An antibody Fv and its variants against a Paraburkholderia FCD domain-containing protein

We start with an antibody Fv whose loops sit across a largely helical face of its target, an FCD domain-containing protein from Paraburkholderia. All structures and outcomes here are computed, so a prediction rather than an experiment decides how each variant ranks.

The starting design is: VH: EVQLVQSGAEVKKPGASVKVSCKASGYTFTDHAMHWVRQAPGQGLEWIGGIFVGSGTTFYRRKFQGRVTMTADTSTSTVYMELSSLRSEDTAVYYCARNLDDPFPFEYWGQGTLVTVSS VL: DVQVTQSPSSLSASVGDRVTITCRSSESLLEELLELLVSWYLHKPGKAPQLLIYEASNLASGVPDRFSGSGSGTDFTLTISSLQPEDFATYYCQQDNFLDYTFGQGTKVEIK

The target, possibly one domain of the full protein, is: MERLFLTRSRAIEKIMVRRRVVSDALDDRHATDTDALRAELAELERMLLDVRAGRANEFVIHESVAQHCFVMPD

Folding the sequences together gives this model.
Amino acid sequence: MERLFLTRSRAIEKIMVRRRVVSDALDDRHATDTDALRAELAELERMLLDVRAGRANEFVIHESVAQHCFVMPD
Amino acid sequence: EVQLVQSGAEVKKPGASVKVSCKASGYTFTDHAMHWVRQAPGQGLEWIGGIFVGSGTTFYRRKFQGRVTMTADTSTSTVYMELSSLRSEDTAVYYCARNLDDPFPFEYWGQGTLVTVSS
Amino acid sequence: DVQVTQSPSSLSASVGDRVTITCRSSESLLEELLELLVSWYLHKPGKAPQLLIYEASNLASGVPDRFSGSGSGTDFTLTISSLQPEDFATYYCQQDNFLDYTFGQGTKVEIK
Repeated sequence: MERLFLTRSRAIEKIMVRRRVVSDALDDRHATDTDALRAELAELERMLLDVRAGRANEFVIHESVAQHCFVMPD
Repeated sequence: EVQLVQSGAEVKKPGASVKVSCKASGYTFTDHAMHWVRQAPGQGLEWIGGIFVGSGTTFYRRKFQGRVTMTADTSTSTVYMELSSLRSEDTAVYYCARNLDDPFPFEYWGQGTLVTVSS
Repeated sequence: DVQVTQSPSSLSASVGDRVTITCRSSESLLEELLELLVSWYLHKPGKAPQLLIYEASNLASGVPDRFSGSGSGTDFTLTISSLQPEDFATYYCQQDNFLDYTFGQGTKVEIK
């Protein structure tokens, strides 16, 4: 597991980039396990709103490896 | 104060490429994405794509994938948008725009760059 | 693909009139999130667009309070309570679909 310390702006970027990857995967006409992708998309959207509002200051992104992200104070 | 200053007007022939610059000042350049929006004559605003200038990660409207390239030079705080294989319908004013940190609307805009594509 | 439709496409009005412009998104997913993702812009020829409203109803910095935004679900409204000479412009709604932005086609507000 990789640990990252990010500004709020870069944390938001990281969540948005992952969301785009998941959203693109859902747009694939041949995708067959869309329930898991939709669940991840919903979690990323909630995570984004919580980080934006300052309600959350850490989160995990699951790419090739799990990344544990910590939002540094502004 | 945040300022976005774009390069000057361009006249191009069909099939050519154009590269528009946007120099940013008044904020930490690498903390924000930069976006590009255009307006063709008699048309509305159209989002083209953007770049997270700190990472270099780009995201483009599907319509422009394969024809657009966005890059950033952190040493000069400048973002570039290059559009290739130009057609007459690419004639437009091109704007760079920076989103807010929270929420994500476009609060700061460059002055616009007119790109004219004519045969 | 998300489509954003404004109504009307144009209107003629006099100084002092109340003006209402509507915006409808083709997406109904997570209606409460759409309120957080809708913005309004003013655009005059030869000038950069100007942010007026974000998150459906919040005034951007420096925007006069004669501008207001409202709406929920997929239907959003921009209102100018008393039109001023500087308000003759084209107005755009914008939906942010998480790094994929769609503008409405625009509403041109012209002097009667």

Numbering is sequential along each chain. VH Asp31 makes a backbone hydrogen bond to target Ser9, while VH Phe52 and Ser55 meet target Glu13. VH Phe104, in CDR-H3, lies against target Ile12, Met16, Leu48 and Arg52. Nearby, VL Leu99 covers target Met16, VL Phe98 spans target Arg19, Glu45 and Leu48, and VL Leu33 rests on target Leu49. Salt bridges join VH Arg62 to target Asp27 and VL Glu55 to target Arg52. We compare each variant with the best design so far, which we call the template.

The first variant, VH Phe104Trp + VL Asn97Leu, ranks about the same as the start. The tryptophan keeps target Ile12 and Arg52 but gives up Met16 and Leu48. The VL mutation removes a faint contact with target Arg19, and elsewhere VH Asp102 reaches target Arg8. We cannot separate the effects of the two mutations, and the template stays.

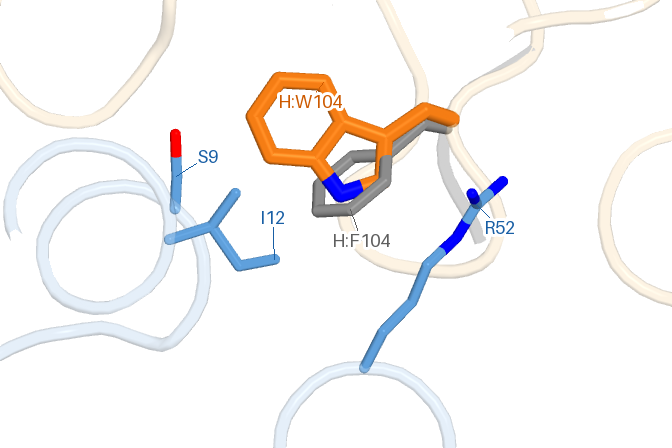
VH Phe104Trp is shown with the old side chain in gray, the new one in orange, and target Ser9, Ile12 and Arg52 in blue. Throughout, dashed lines are the polar contacts of just the one model drawn; the text follows the consensus of the predictions, so the two can differ.

VH Ala33Trp, in CDR-H1, is predicted to bind better. The alanine has no consistent contact, whereas the tryptophan reaches target Glu13. VH Phe52 also gains target Ser9, and VH Phe59 gains target Arg20, so the benefit may come partly from how the neighbors settle. This variant becomes the template.

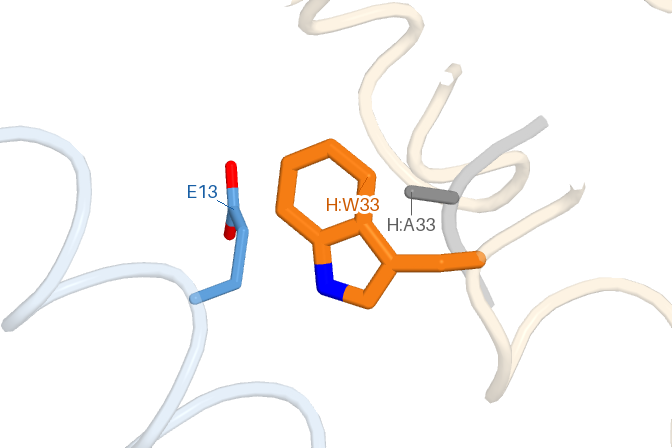
VH Ala33Trp is shown beside target Glu13.

VH Asp31Asn + VL Leu99Val comes out behind in the prediction. The hydrogen bond from VH position 31 to target Ser9 survives, as a backbone bond can. In CDR-L3, the shorter valine only grazes target Met16 and Arg19, where leucine lay against the methionine. VL Phe98 loses that methionine too, although VH Trp33 picks it up. Poorer nonpolar contact from VL is a plausible cause, but neither mutation is tested alone.

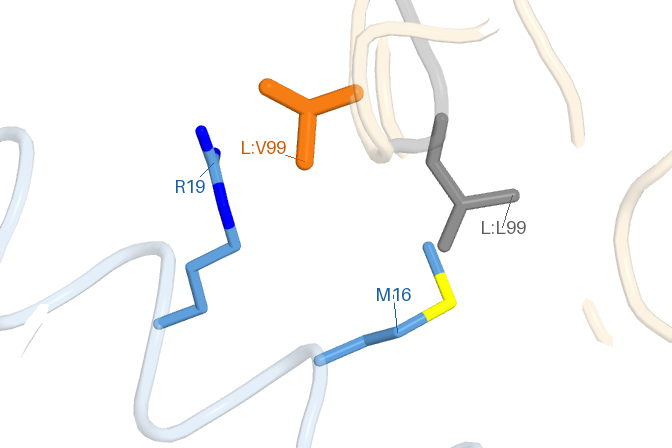
VL Leu99Val appears with target Met16 and Arg19.

With VH Phe104Trp + VH Pro105Asn, the design ranks better. In the current template, VH Phe104 contacts only target Arg52, and the larger tryptophan adds target Ile12. Neither residue at VH position 105 has a lasting contact, though replacing proline could let the loop adjust. The same tryptophan brought no gain in its earlier pairing and background, so we credit the pair and carry both mutations forward.

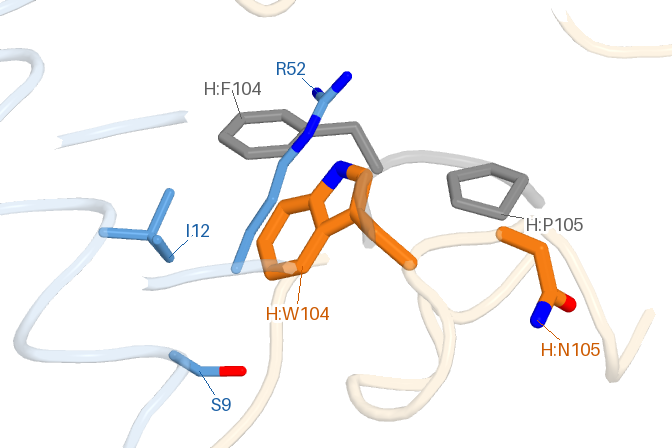
VH Phe104Trp + VH Pro105Asn is drawn with target Ser9, Ile12 and Arg52.

VL Leu99Trp is predicted to bind worse. The leucine's contact with target Met16 disappears, and the tryptophan finds no stable replacement. Taken with the valine variant, this suggests a site that suits the size and shape of leucine, where hydrophobicity alone is not enough.

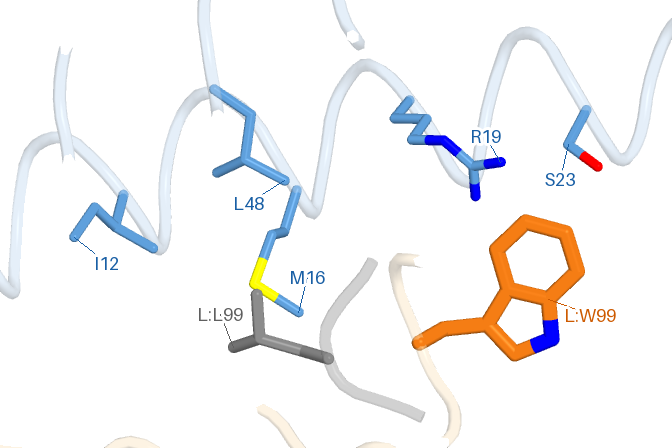
VL Leu99Trp is shown with target Ile12, Met16, Arg19, Ser23 and Leu48.

In CDR-H2, VH Phe59Ser ranks worse. The phenylalanine lies against target Met16 and Arg20, while serine just brushes the arginine. An aromatic ring can cover both a methionine and the long side chain of an arginine, and a small polar residue probably leaves that surface exposed.

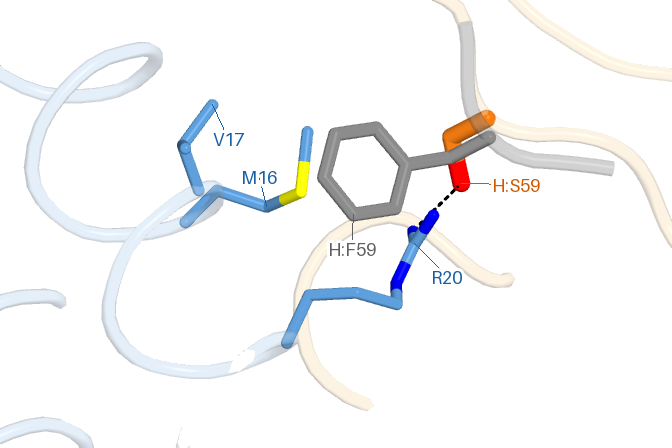
VH Phe59Ser appears alongside target Met16, Val17 and Arg20.

VL Phe98Asn falls behind the template in the prediction. The ring contacts target Met16, Arg19, Glu45, Leu48 and Leu49, bridging two helical stretches. Asparagine instead hydrogen bonds to target Arg19 and Ser23, with a backbone bond to target Arg20, and the pose shifts. VH gains contacts, including a salt bridge from VH Asp102 to target Arg52, but VH Ser55 and Thr57 lose their hydrogen bonds to target Glu13, and VH Phe52 leaves target Ser9. The new interactions apparently cannot make up for the ring and the original seating.

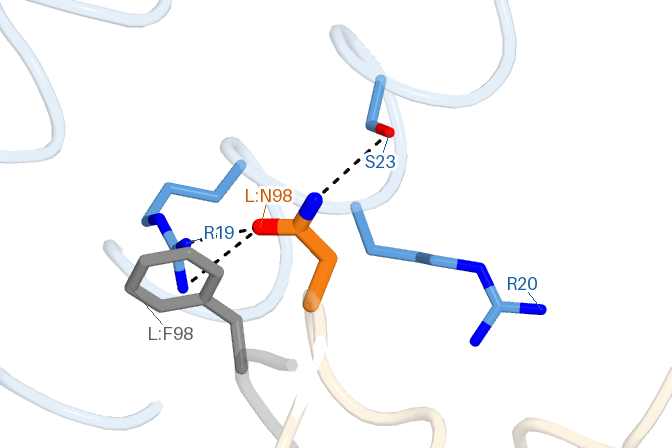
VL Phe98Asn is drawn with target Arg19, Arg20 and Ser23.

VL Leu37Asn + VL Glu55Asp leaves the ranking essentially unchanged. The first mutation trades contact with target Leu49 for a glancing approach to target Arg52. The second removes a salt bridge, which in this template goes to target Arg55. VH Asp101 and Trp104 gain contact with target Ser9, while VH Asp31 loses its bond there and VL Phe98 loses target Met16. The changes may offset each other, or the lost contacts may matter little. We keep the template.

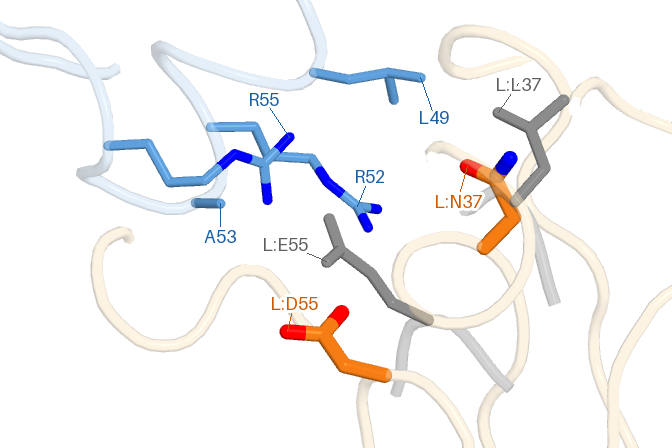
VL Leu37Asn + VL Glu55Asp is shown with target Leu49, Arg52, Ala53 and Arg55.

VL Glu32Asp, in CDR-L1, comes out level. Glutamate forms a salt bridge with target Arg46, which the shorter aspartate hardly reaches. The bridge seems to contribute little, as is common when water competes for both charges.

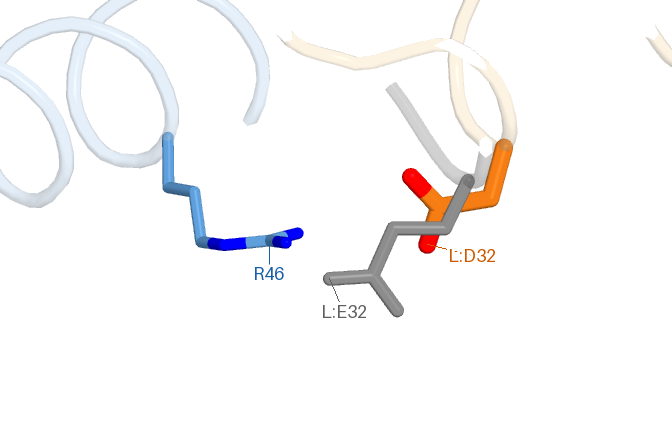
VL Glu32Asp appears beside target Arg46.

VH Trp33Pro ranks about the same as the template. By now the tryptophan hydrogen bonds to the backbone of target Ser9 and lies against target Ser9, Ile12 and Glu13. Proline only skims that serine. VH Phe52 also loses target Ser9 and Arg10, and VH Phe59 loses target Arg20. The contacts do not explain why the ranking holds, and the tryptophan stays.

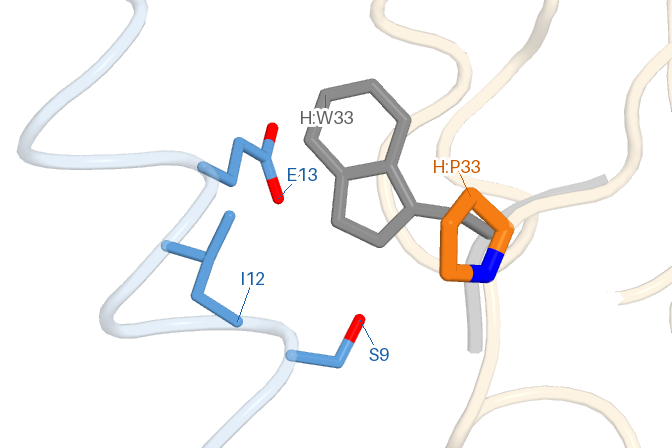
VH Trp33Pro is drawn with target Ser9, Ile12 and Glu13.

VH Asp31Glu makes no appreciable difference to predicted binding. The backbone hydrogen bond to target Ser9 persists, as it did with asparagine, which fits a contact that depends little on the side chain.

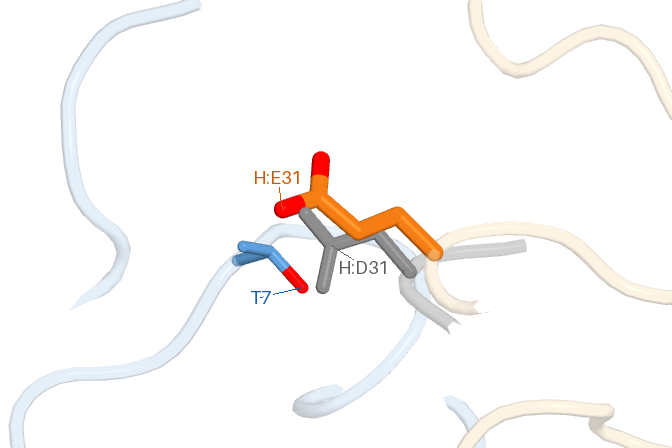
VH Asp31Glu is shown with target Thr7.

For VH Trp33Tyr, the prediction is worse binding. Tyrosine still contacts target Ser9 and Glu13, but it misses Ile12, and its hydrogen bond goes to the target backbone at Glu13 rather than Ser9. VL Phe98 also loses target Met16. Tyrosine does not stand in for tryptophan here, but since proline gives up more and holds level, lost contacts alone cannot be the reason.

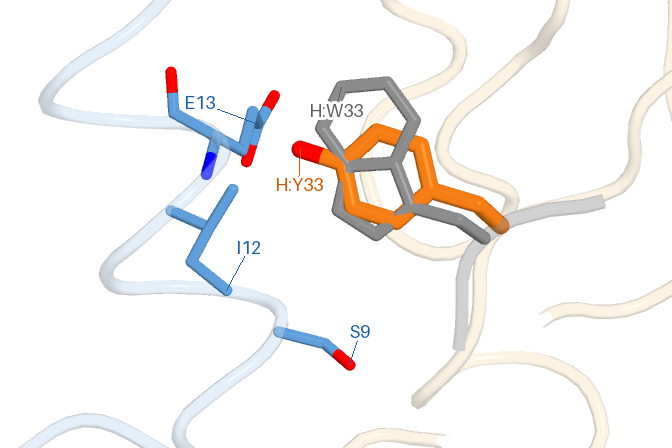
VH Trp33Tyr appears with target Ser9, Ile12 and Glu13.

VH Trp104Leu ranks worse. Leucine retains target Arg52 but no longer reaches target Ile12. In this template, the broad indole ring is probably better suited to spanning a branched hydrophobic side chain and an arginine.

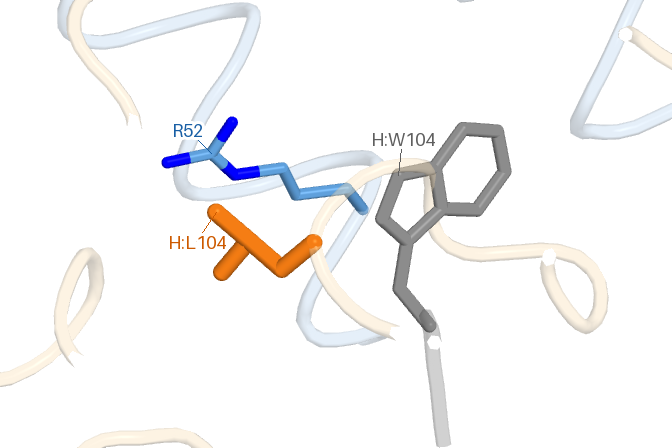
VH Trp104Leu is drawn beside target Arg52.

VH Phe52Val is predicted to bind about as well as the template. Valine keeps target Glu13 and lets go of Ser9 and Arg10. VH Trp33 gains a hydrogen bond to target Ser9 and contact with target Met16, while VH Asp101 loses its bond to that serine and VL Phe98 leaves the methionine. The tryptophan may be compensating for its smaller neighbor. The phenylalanine is retained.

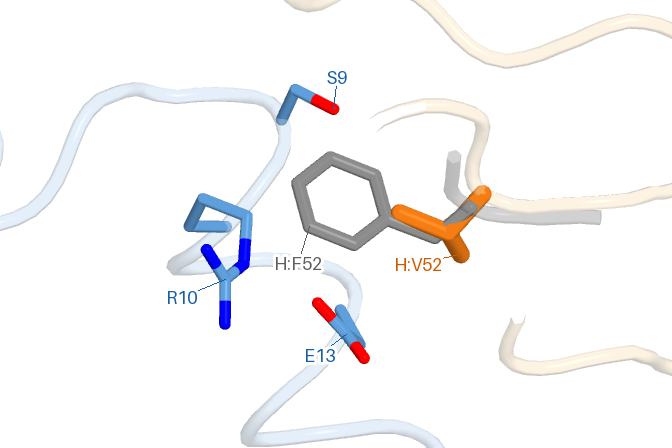
VH Phe52Val is shown with target Ser9, Arg10 and Glu13.

VL Glu32Tyr ranks on a par with the template. The salt bridge to target Arg46 gives way to a marginal contact, this time with the charge removed altogether. As with aspartate, the result suggests that the bridge is dispensable.

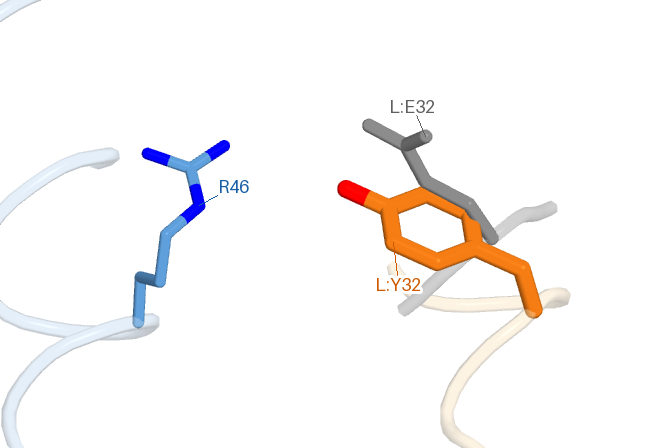
VL Glu32Tyr appears with target Arg46.

VH Asp102Phe, in CDR-H3, comes out ahead in the prediction. The aspartate has no persistent partner on the target, whereas phenylalanine settles against target Arg8, Ala53 and Asp74. Next door, VH Asp101 gains contact with target Ser9 and a hydrogen bond to its backbone. These additions seem to outweigh two possible costs: VH Asp101 now lies near the like charge of target Asp74, and VL Phe98 loses target Met16. The mutation is kept.

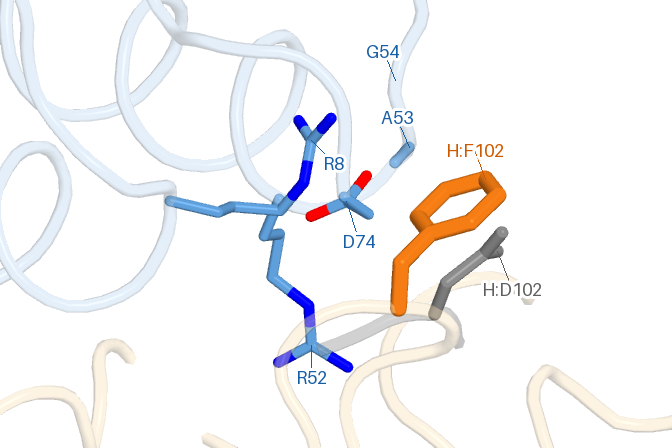
VH Asp102Phe is drawn with target Arg8, Arg52, Ala53, Gly54 and Asp74.

That variant is the best overall, and it ranks far better than the start, with a confidently predicted interface. It carries VH Ala33Trp + VH Asp102Phe + VH Phe104Trp + VH Pro105Asn, and VL is unchanged.

Its sequence is: VH: EVQLVQSGAEVKKPGASVKVSCKASGYTFTDHWMHWVRQAPGQGLEWIGGIFVGSGTTFYRRKFQGRVTMTADTSTSTVYMELSSLRSEDTAVYYCARNLDFPWNFEYWGQGTLVTVSS VL: DVQVTQSPSSLSASVGDRVTITCRSSESLLEELLELLVSWYLHKPGKAPQLLIYEASNLASGVPDRFSGSGSGTDFTLTISSLQPEDFATYYCQQDNFLDYTFGQGTKVEIK

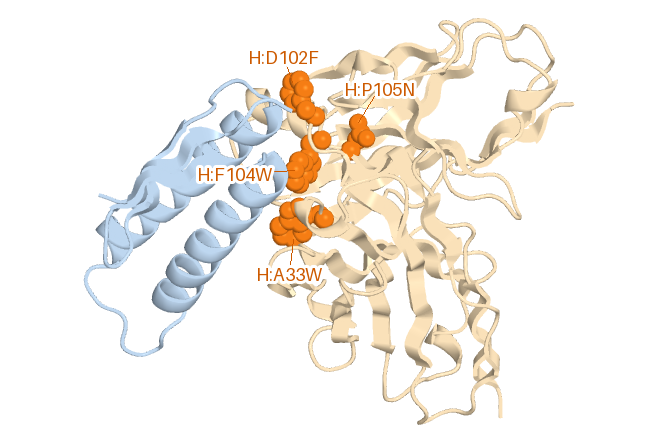
The whole final complex shows the target in pale blue and the binder in pale orange, with side chains that differ from the start as orange spheres.

So what does this target want from a binder? The predictions favor nonpolar side chains laid across target Ile12, Met16, Leu48 and Leu49 and the arginines around them. In CDR-H3, that means phenylalanine at VH 102 and tryptophan at VH 104, the latter accompanied by VH Asn105. It also means aromatic rings at VH 59 and VL 98, and a leucine-sized residue at VL 99. At VH 33, tryptophan is favored over alanine and tyrosine, although proline does about as well.

Around these positions, the final model has hydrogen bonds from VH Asp31, Trp33 and Asp101 to target Ser9, and from VH Ser55 and Thr57 to target Glu13, plus a salt bridge from VL Asp96 to target Arg52. Their individual worth remains uncertain. The predictions tolerate glutamate at VH 31, valine at VH 52 and loss of the salt bridge at VL 32, so opposite charges alone are a poor guide on this arginine-rich face. They argue against small polar residues at VH 59 or VL 98, against shrinking VH Trp104 to leucine, and against enlarging VL Leu99 to tryptophan.